Substitutions in a minibinder directed at ArsD

The site on ArsD, a protein of bacterial arsenical resistance operons, posed a problem of mixed chemistry. Nonpolar side chains lay among arginines, lysines and amides, so a binder had to cover greasy surface without stranding polar groups. Nothing was tested at the bench; all structures and effects on binding were computed.

Target sequence: MKIEFYEPAMCCTTGLCGPSVDERLVRLNEDLRRLQAEEPGITVERYAINQRPFKFRDNADVYKLVTANGKKILPVTTVDGKVVKTRNYPSYDEMRAELDRGTHES

Starting binder, 71 residues: MSLSSLFLRYNVKNKRDFKRFIRAIEQEMGGAHADALEFLEEILELIDDDEFEQSVESMAEDLIDYLESNS

Computed backbone of the complex, before any changes:
């Protein structure tokens, strides 16, 4: 099971760049730590558009969303390549629900 | 000459420089990756100038990795 985040351009990947802290990124990081501790078999990848642009091309659905809507569509989250959230990061509950919908063990 | 050496030769500092680098790649490869290079030019329009300048090397590396993997 692989969760991928297609993210807007950012100063750094941690969200701790500059004088202010991005609370959404802090919450995401906490939720991901919790989720990975509960489900150690998941893989999480994060791709900023200004660091990994070709990842955005590798997923045709993500590419179409970005080209049709512009950067406002970001962040986009996929689970095993399927788009499950746009315009905001998923909550812990949303990510848990997507994992529970998956019936495979791997 | 490697794509990494070509990148260094173009001394890329901004989007305009990067687009010149892209055109140099296109000349070197005879149009083989025209779709990928066009995509990257579209992506550049979604990134602000300052956002691009902080990530020039990352974007160049991603492009070079793509081209070398798909050549």
């Amino acid at each position: 099971m692989k969760i991928e985040f297609y993210e807007p351009a950012m100063c750094c990947t941690t969200g701790l760049c500059g004088p202010s802290v991005d609370e959404r990124l802090v919450r995401l990081n906490e939720d991901l730590r919790r989720l990975q501790a509960e489900e150690p078999g998941i893989t999480v990848e994060r791709y900023a558009i200004n660091q990994r642009p070709f990842k955005f091309r590798d997923n045709a659905d993500v590419y179409k969303l970005v080209t049709a809507n512009g950067k406002k569509i970001l962040p986009v989250t996929t689970v095993d390549g399927k788009v499950v959230k746009t315009r905001n990061y998923p909550s812990y509950d949303e990510m848990r629900a997507e994992l529970d919908r998956g019936t495979h063990e791997s | 000459m490697s794509l990494s050496s070509l990148f260094l030769r173009y001394n890329v500092k901004n989007k305009r420089d990067f687009k010149r680098f892209i055109r140099a790649i296109e000349q070197e490869m005879g149009g083989a990756h025209a779709d990928a290079l066009e995509f990257l030019e579209e992506i550049l329009e979604l990134i602000d100038d300052d956002e691009f300048e902080q990530s020039v090397e990352s974007m160049a590396e991603d492009l070079i990795d793509y081209l070398e993997s798909n050549s």

The binder presented its third and fourth helices to the target. Each round made several substitutions in the incumbent, the best binder up to that point.

Round 1 put leucine in place of Ala36, tryptophan in place of Phe39, valine in place of Leu63 and methionine in place of Tyr66. All four originals touched target Phe54, and Phe39 also met target Pro53, Arg57 and Tyr63. The set was predicted to be severely damaging. Trp39 reached further across the target, but binder Asp62 lost its packing against target Phe54 and Met66 lacked the tyrosine's hydrogen bond to target Arg57. Reshaping so much of one cluster may have spoiled its fit.

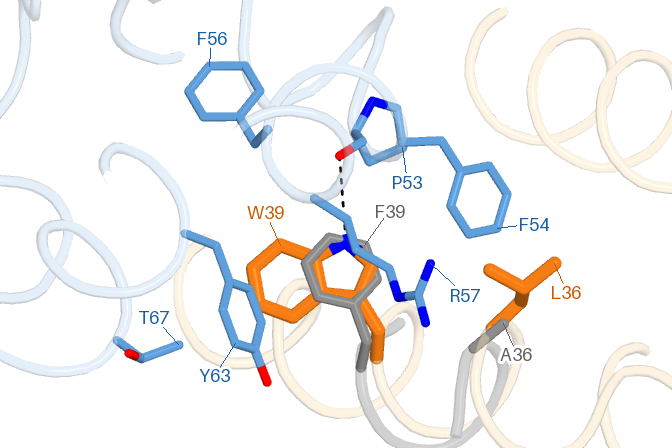
Tryptophan in place of Phe39 and leucine in place of Ala36 near target Pro53, Phe54 and Arg57, with old side chains gray, new ones orange and target residues blue. Dashes in these pictures mark polar contacts in a single prediction; the discussion ignores those that don't recur across predictions.

Round 2 tried alanine in place of Ile47, glutamate in place of Asp62 and methionine in place of Leu63. Ile47 had touched target Ile49 and Asn50, and Leu63 target Phe54; Asp62 had lain along target Arg52 to Phe54, hydrogen-bonding to the Phe54 backbone. Severe damage was predicted, and no reliable binding arrangement emerged. A longer acid might miss that backbone, although any of the three could have been responsible.

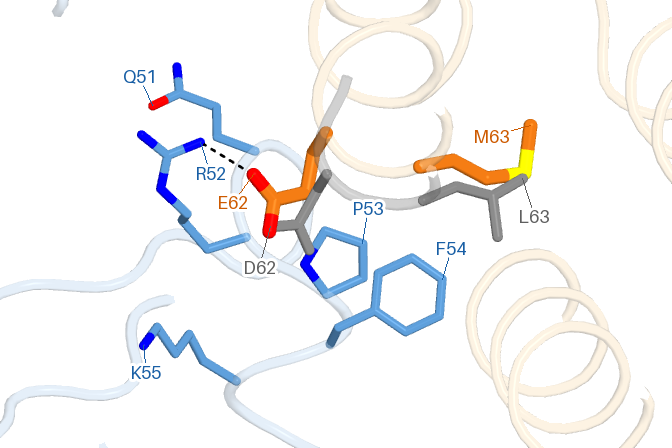
Glutamate in place of Asp62 and methionine in place of Leu63, with target Arg52, Pro53 and Phe54.

Round 3 paired glutamine in place of Phe39, the ring against target Pro53 and Phe54, with alanine in place of Ile47, the loop residue on target Ile49. This was predicted to be highly damaging. Gln39 hydrogen-bonded to target Arg57 but left Pro53 and Phe54, while Ala47 held no lasting contact. One polar bond probably could not repay the lost nonpolar burial.

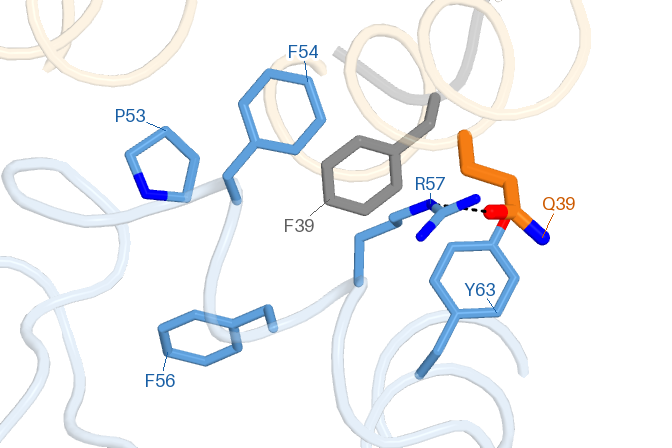
Glutamine in place of Phe39, near target Pro53, Phe54, Arg57 and Tyr63.

Round 4 introduced serine in place of Lys13, glutamate in place of Asp35, phenylalanine in place of Glu42 and glycine in place of Ser55. The first three had little or no target contact, whereas Ser55 hydrogen-bonded to target Asn50. The combination was predicted to be tolerated, without gain, and was not kept. Phe42 settled on target Val66 and Thr67, perhaps offsetting the lost serine bonds and the shift of binder Phe39 off target Pro53 and Phe54.

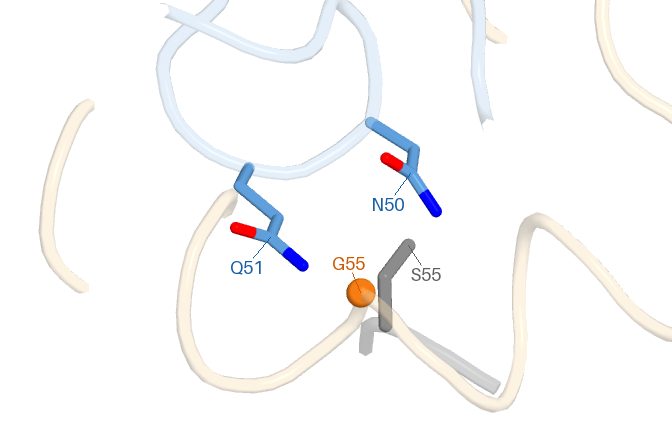
Glycine in place of Ser55, beside target Asn50 and Gln51.

In round 5, leucine went in place of Gln54, which grazed target Cys11, aspartate in place of Ser55, the partner of target Asn50, and phenylalanine in place of Asp62, which bonded to the target backbone. The prediction was severely damaging, with no credible complex. Phenylalanine cannot accept the aspartate's hydrogen bond, which offered one possible explanation.

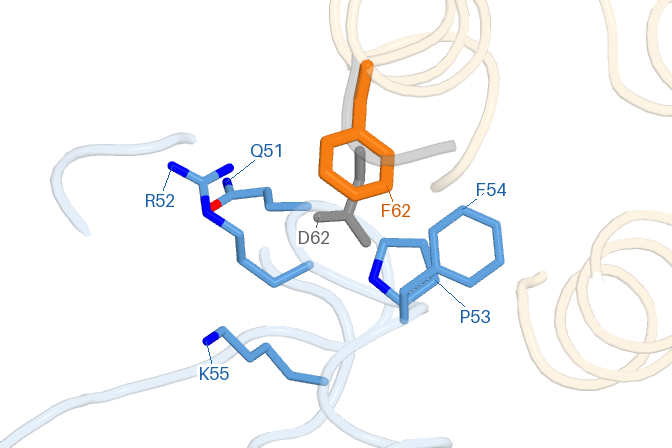
Phenylalanine in place of Asp62, with target Arg52, Pro53 and Phe54.

Round 6 combined methionine in place of Leu40, glycine in place of Ser55 and aspartate in place of Ser58. These had contacted target Pro53 and Phe54, Asn50, and Gln51, respectively. Predicted to be advantageous, the design became the incumbent. Met40 and Asp58 kept their predecessors' partners, and Gly55 only brushed target Asn50. Binder Ile43 gained target Pro53, and binder Glu51 formed a salt bridge with target Lys71, suggesting a better-seated binder, though no one substitution could be credited.

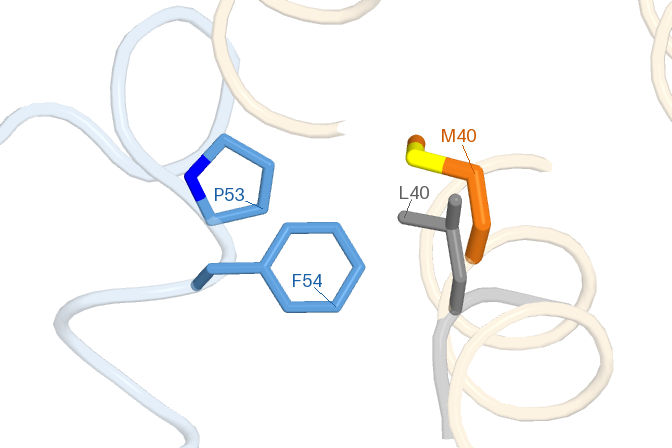
Methionine in place of Leu40, beside target Pro53 and Phe54.

Round 7 put arginine in place of Leu46, which skimmed target Ile49, Val66, Gly70 and Lys71, and phenylalanine in place of Tyr66, which lay on target Phe54 and bonded to Arg57. Both together were predicted to be tolerated, and the incumbent stood. Arg46 remained peripheral and Phe66 still met target Phe54, implying that the tyrosine hydroxyl was dispensable.

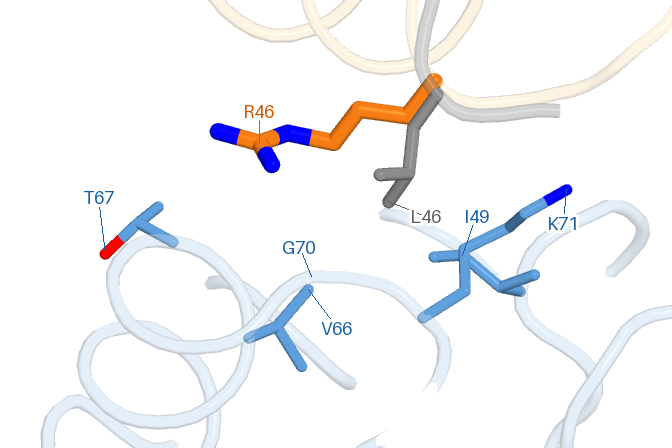
Arginine in place of Leu46, near target Val66, Thr67, Gly70 and Lys71.

Round 8 tested phenylalanine in place of Leu46 and methionine in place of Ile47, both then in glancing contact around target Ile49 and Lys71. The pair was predicted to be tolerated and was set aside. Phe46 rested on target Val66, Thr67 and Gly70, and Met47 on Asn50, but extra contact at this edge apparently added little.

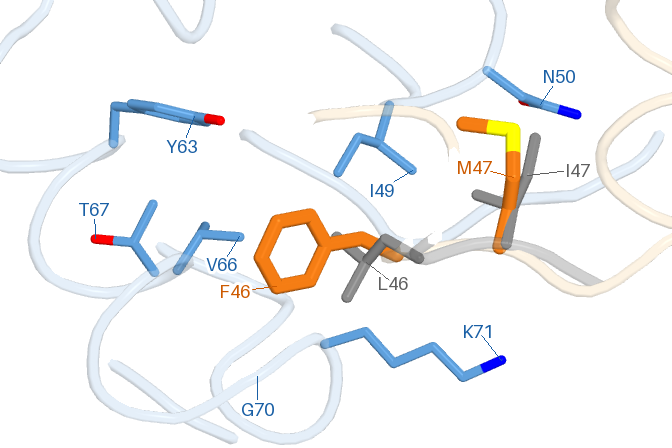
Phenylalanine in place of Leu46 and methionine in place of Ile47, near target Asn50, Val66, Thr67 and Gly70.

Round 9 used alanine in place of Asp58, which touched target Gln51, and histidine in place of Asp62, by now salt-bridged to target Arg52. A damaging effect was predicted. Both positions retained their packing and His62 kept the backbone hydrogen bond, but the salt bridge disappeared. Removing two negative charges beside a basic surface was the likely cost.

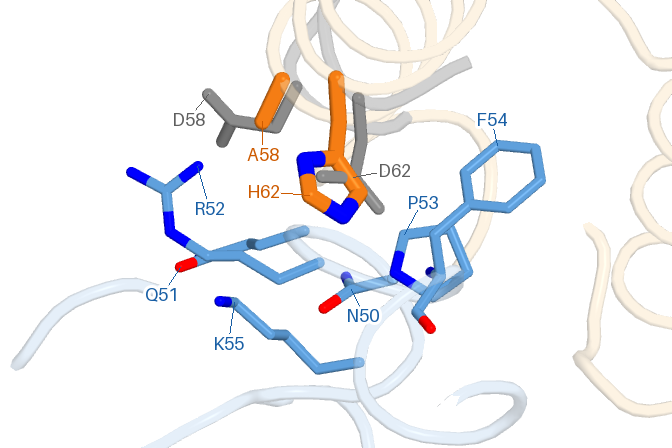
Histidine in place of Asp62 and alanine in place of Asp58, with target Gln51, Arg52 and Phe54.

Round 10 brought asparagine in place of Asp35, methionine in place of Leu46 and phenylalanine in place of Gly55. The originals made only faint contacts, including target Arg57, Lys71 and Asn50, respectively. This set was predicted to be damaging. Phe55 met target Cys11, Cys12, Asn50 and Gln51, and the other two gained hydrogen bonds. However, binder Ala36 left target Phe54 and the salt bridge to target Lys71 broke, so the bulky ring may have displaced the binder.

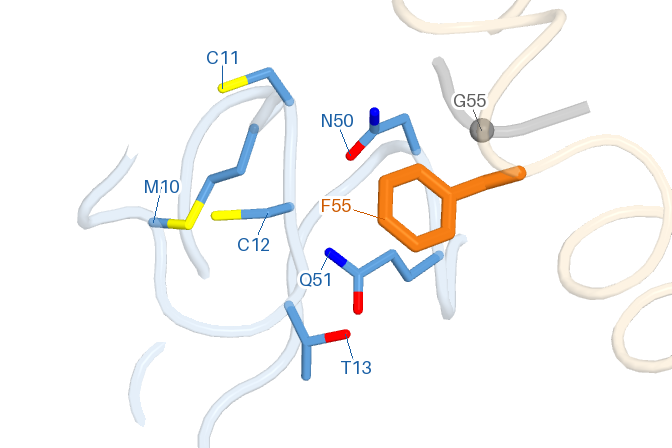
Phenylalanine in place of Gly55, near target Cys11, Cys12, Asn50 and Gln51.

Round 11 put glutamate in place of Asp35, at the fringe of target Arg57, and leucine in place of Glu51, which contacted target Ala9, Asn50 and Lys71. The pair was predicted to be damaging. Glu35 gained a salt bridge to target Arg57, but Leu51 forfeited the one to Lys71, and binder Ile43 left target Pro53. Since Glu35 had appeared in a tolerated set, the leucine was the likelier cause.

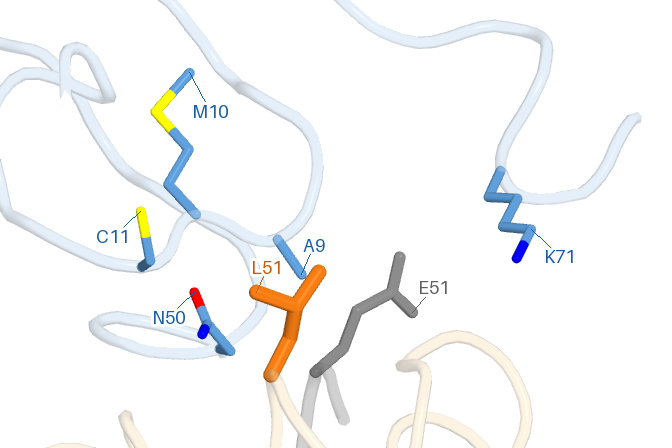
Leucine in place of Glu51, with target Ala9, Cys11, Asn50 and Lys71.

Round 12 installed tryptophan in place of Asp35, tyrosine in place of Asp58, leucine in place of Asp62 and tryptophan in place of Tyr66. The originals lined the target from Gln51 to Arg57. The result was predicted to be severely damaging, and the binder could not be placed with confidence. Trading three acids for bulky neutral groups plausibly hurt both charge pairing and fit.

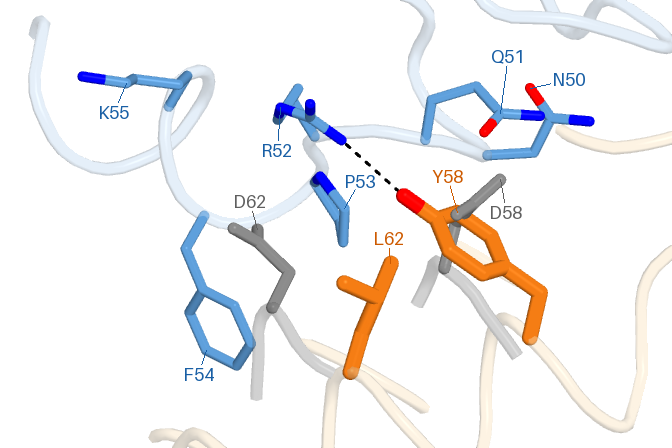
Leucine in place of Asp62 and tyrosine in place of Asp58, with target Gln51, Arg52 and Phe54.

Round 13 tried alanine in place of Met40, tyrosine in place of Glu51, glutamine in place of Asp62 and phenylalanine in place of Tyr66. Met40 and Tyr66 had covered target Phe54, and the acids had paired with target Lys71 and Arg52. Heavy damage was predicted, with no dependable docked structure. Phe66 had been tolerated earlier, so suspicion fell on the two lost charges and the shortened residue 40.

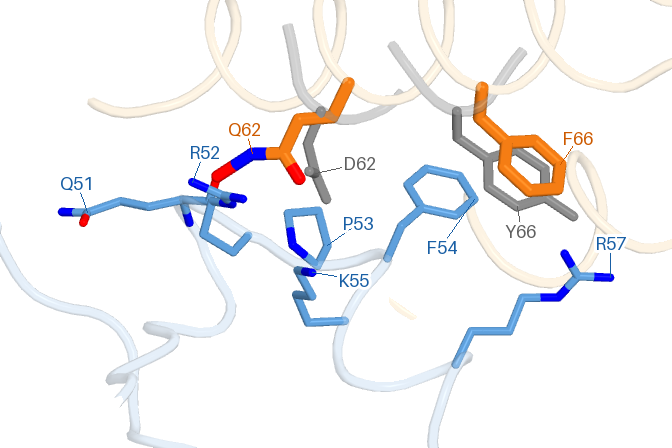
Glutamine in place of Asp62 and phenylalanine in place of Tyr66, with target Arg52, Phe54 and Arg57.

Round 14 put phenylalanine in place of Glu42, glutamate in place of Asp50, alanine in place of Gln54 and leucine in place of Met59. Glu42 had grazed target Tyr63, Asp50 had no steady partner, Gln54 touched target Cys11, and Met59 lay on target Asn50 and Pro53. The set was predicted to be advantageous and was carried forward. Phe42 covered target Val66 and Thr67, Glu50 reached Cys11, and Ala54 and Leu59 preserved existing contacts. A broader interface may have helped, although Phe42 had brought no net gain in round 4.

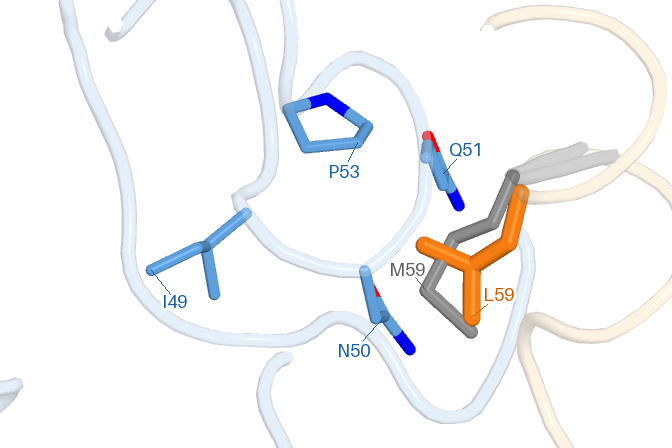
Leucine in place of Met59, beside target Asn50 and Pro53.

Round 15 introduced serine in place of Met1 and aspartate in place of Glu45, neither of which had steady target contact. These were predicted to be advantageous, giving a new incumbent. The new residues also stayed clear of the target, so contacts did not explain the gain.

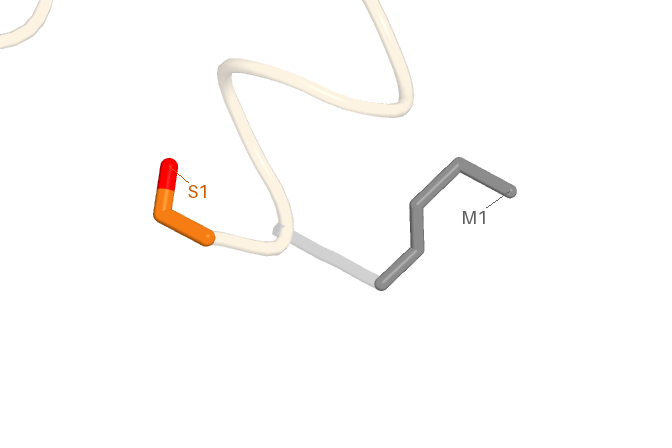
Serine in place of Met1, with the old binder laid onto the new pose and no target residue close enough to draw.

Round 16 tested glutamate in place of Asp35, then salt-bridged to target Arg57, serine in place of Asp48, which brushed target Lys71, and glutamate in place of Tyr66, on target Phe54. The substitutions were predicted to be tolerated and were not adopted. Glu66 still touched target Phe54 and took over the bridge to Arg57 from position 35, but sat near the like charge of binder Asp58. The exchanges probably cancelled.

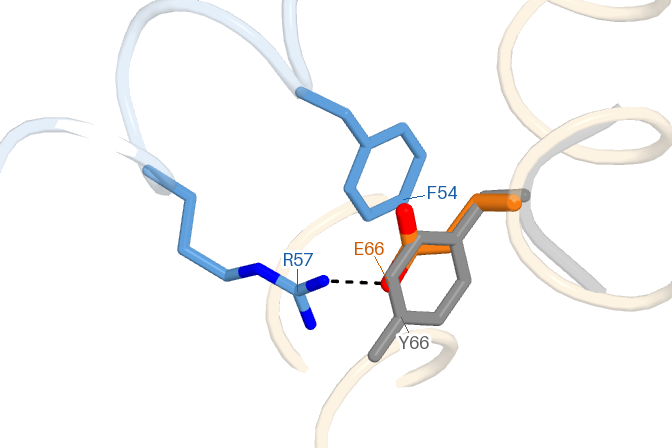
Glutamate in place of Tyr66, beside target Phe54 and Arg57.

The best design combined rounds 6, 14 and 15. It was predicted to be far better than the start, with a confidently modelled interface.

Final binder: SSLSSLFLRYNVKNKRDFKRFIRAIEQEMGGAHADALEFMEFILDLIDDEEFEAGVEDLAEDLIDYLESNS

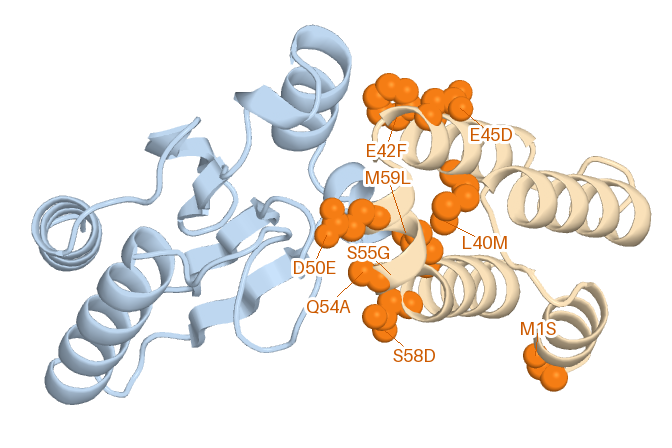
The final complex, with the target pale blue, the binder pale orange and side chains differing from the start as orange spheres.

Overall, the predictions favored nonpolar cover for target Pro53 and Phe54, supplied by binder Ala36, Phe39, Met40, Ile43, Leu59 and Leu63, with Phe42 extending onto target Val66 and Thr67. Around this core they favored acids, especially binder Asp62 against target Arg52 and the Phe54 backbone, and binder Glu51 against target Lys71. Binder positions 35, 46 and 66 accepted some variety. The predictions argued against replacing Asp62, Glu51 or Phe39, trimming Ile47 to alanine, or putting a large ring at binder position 55, although each inference rested on substitutions made in groups.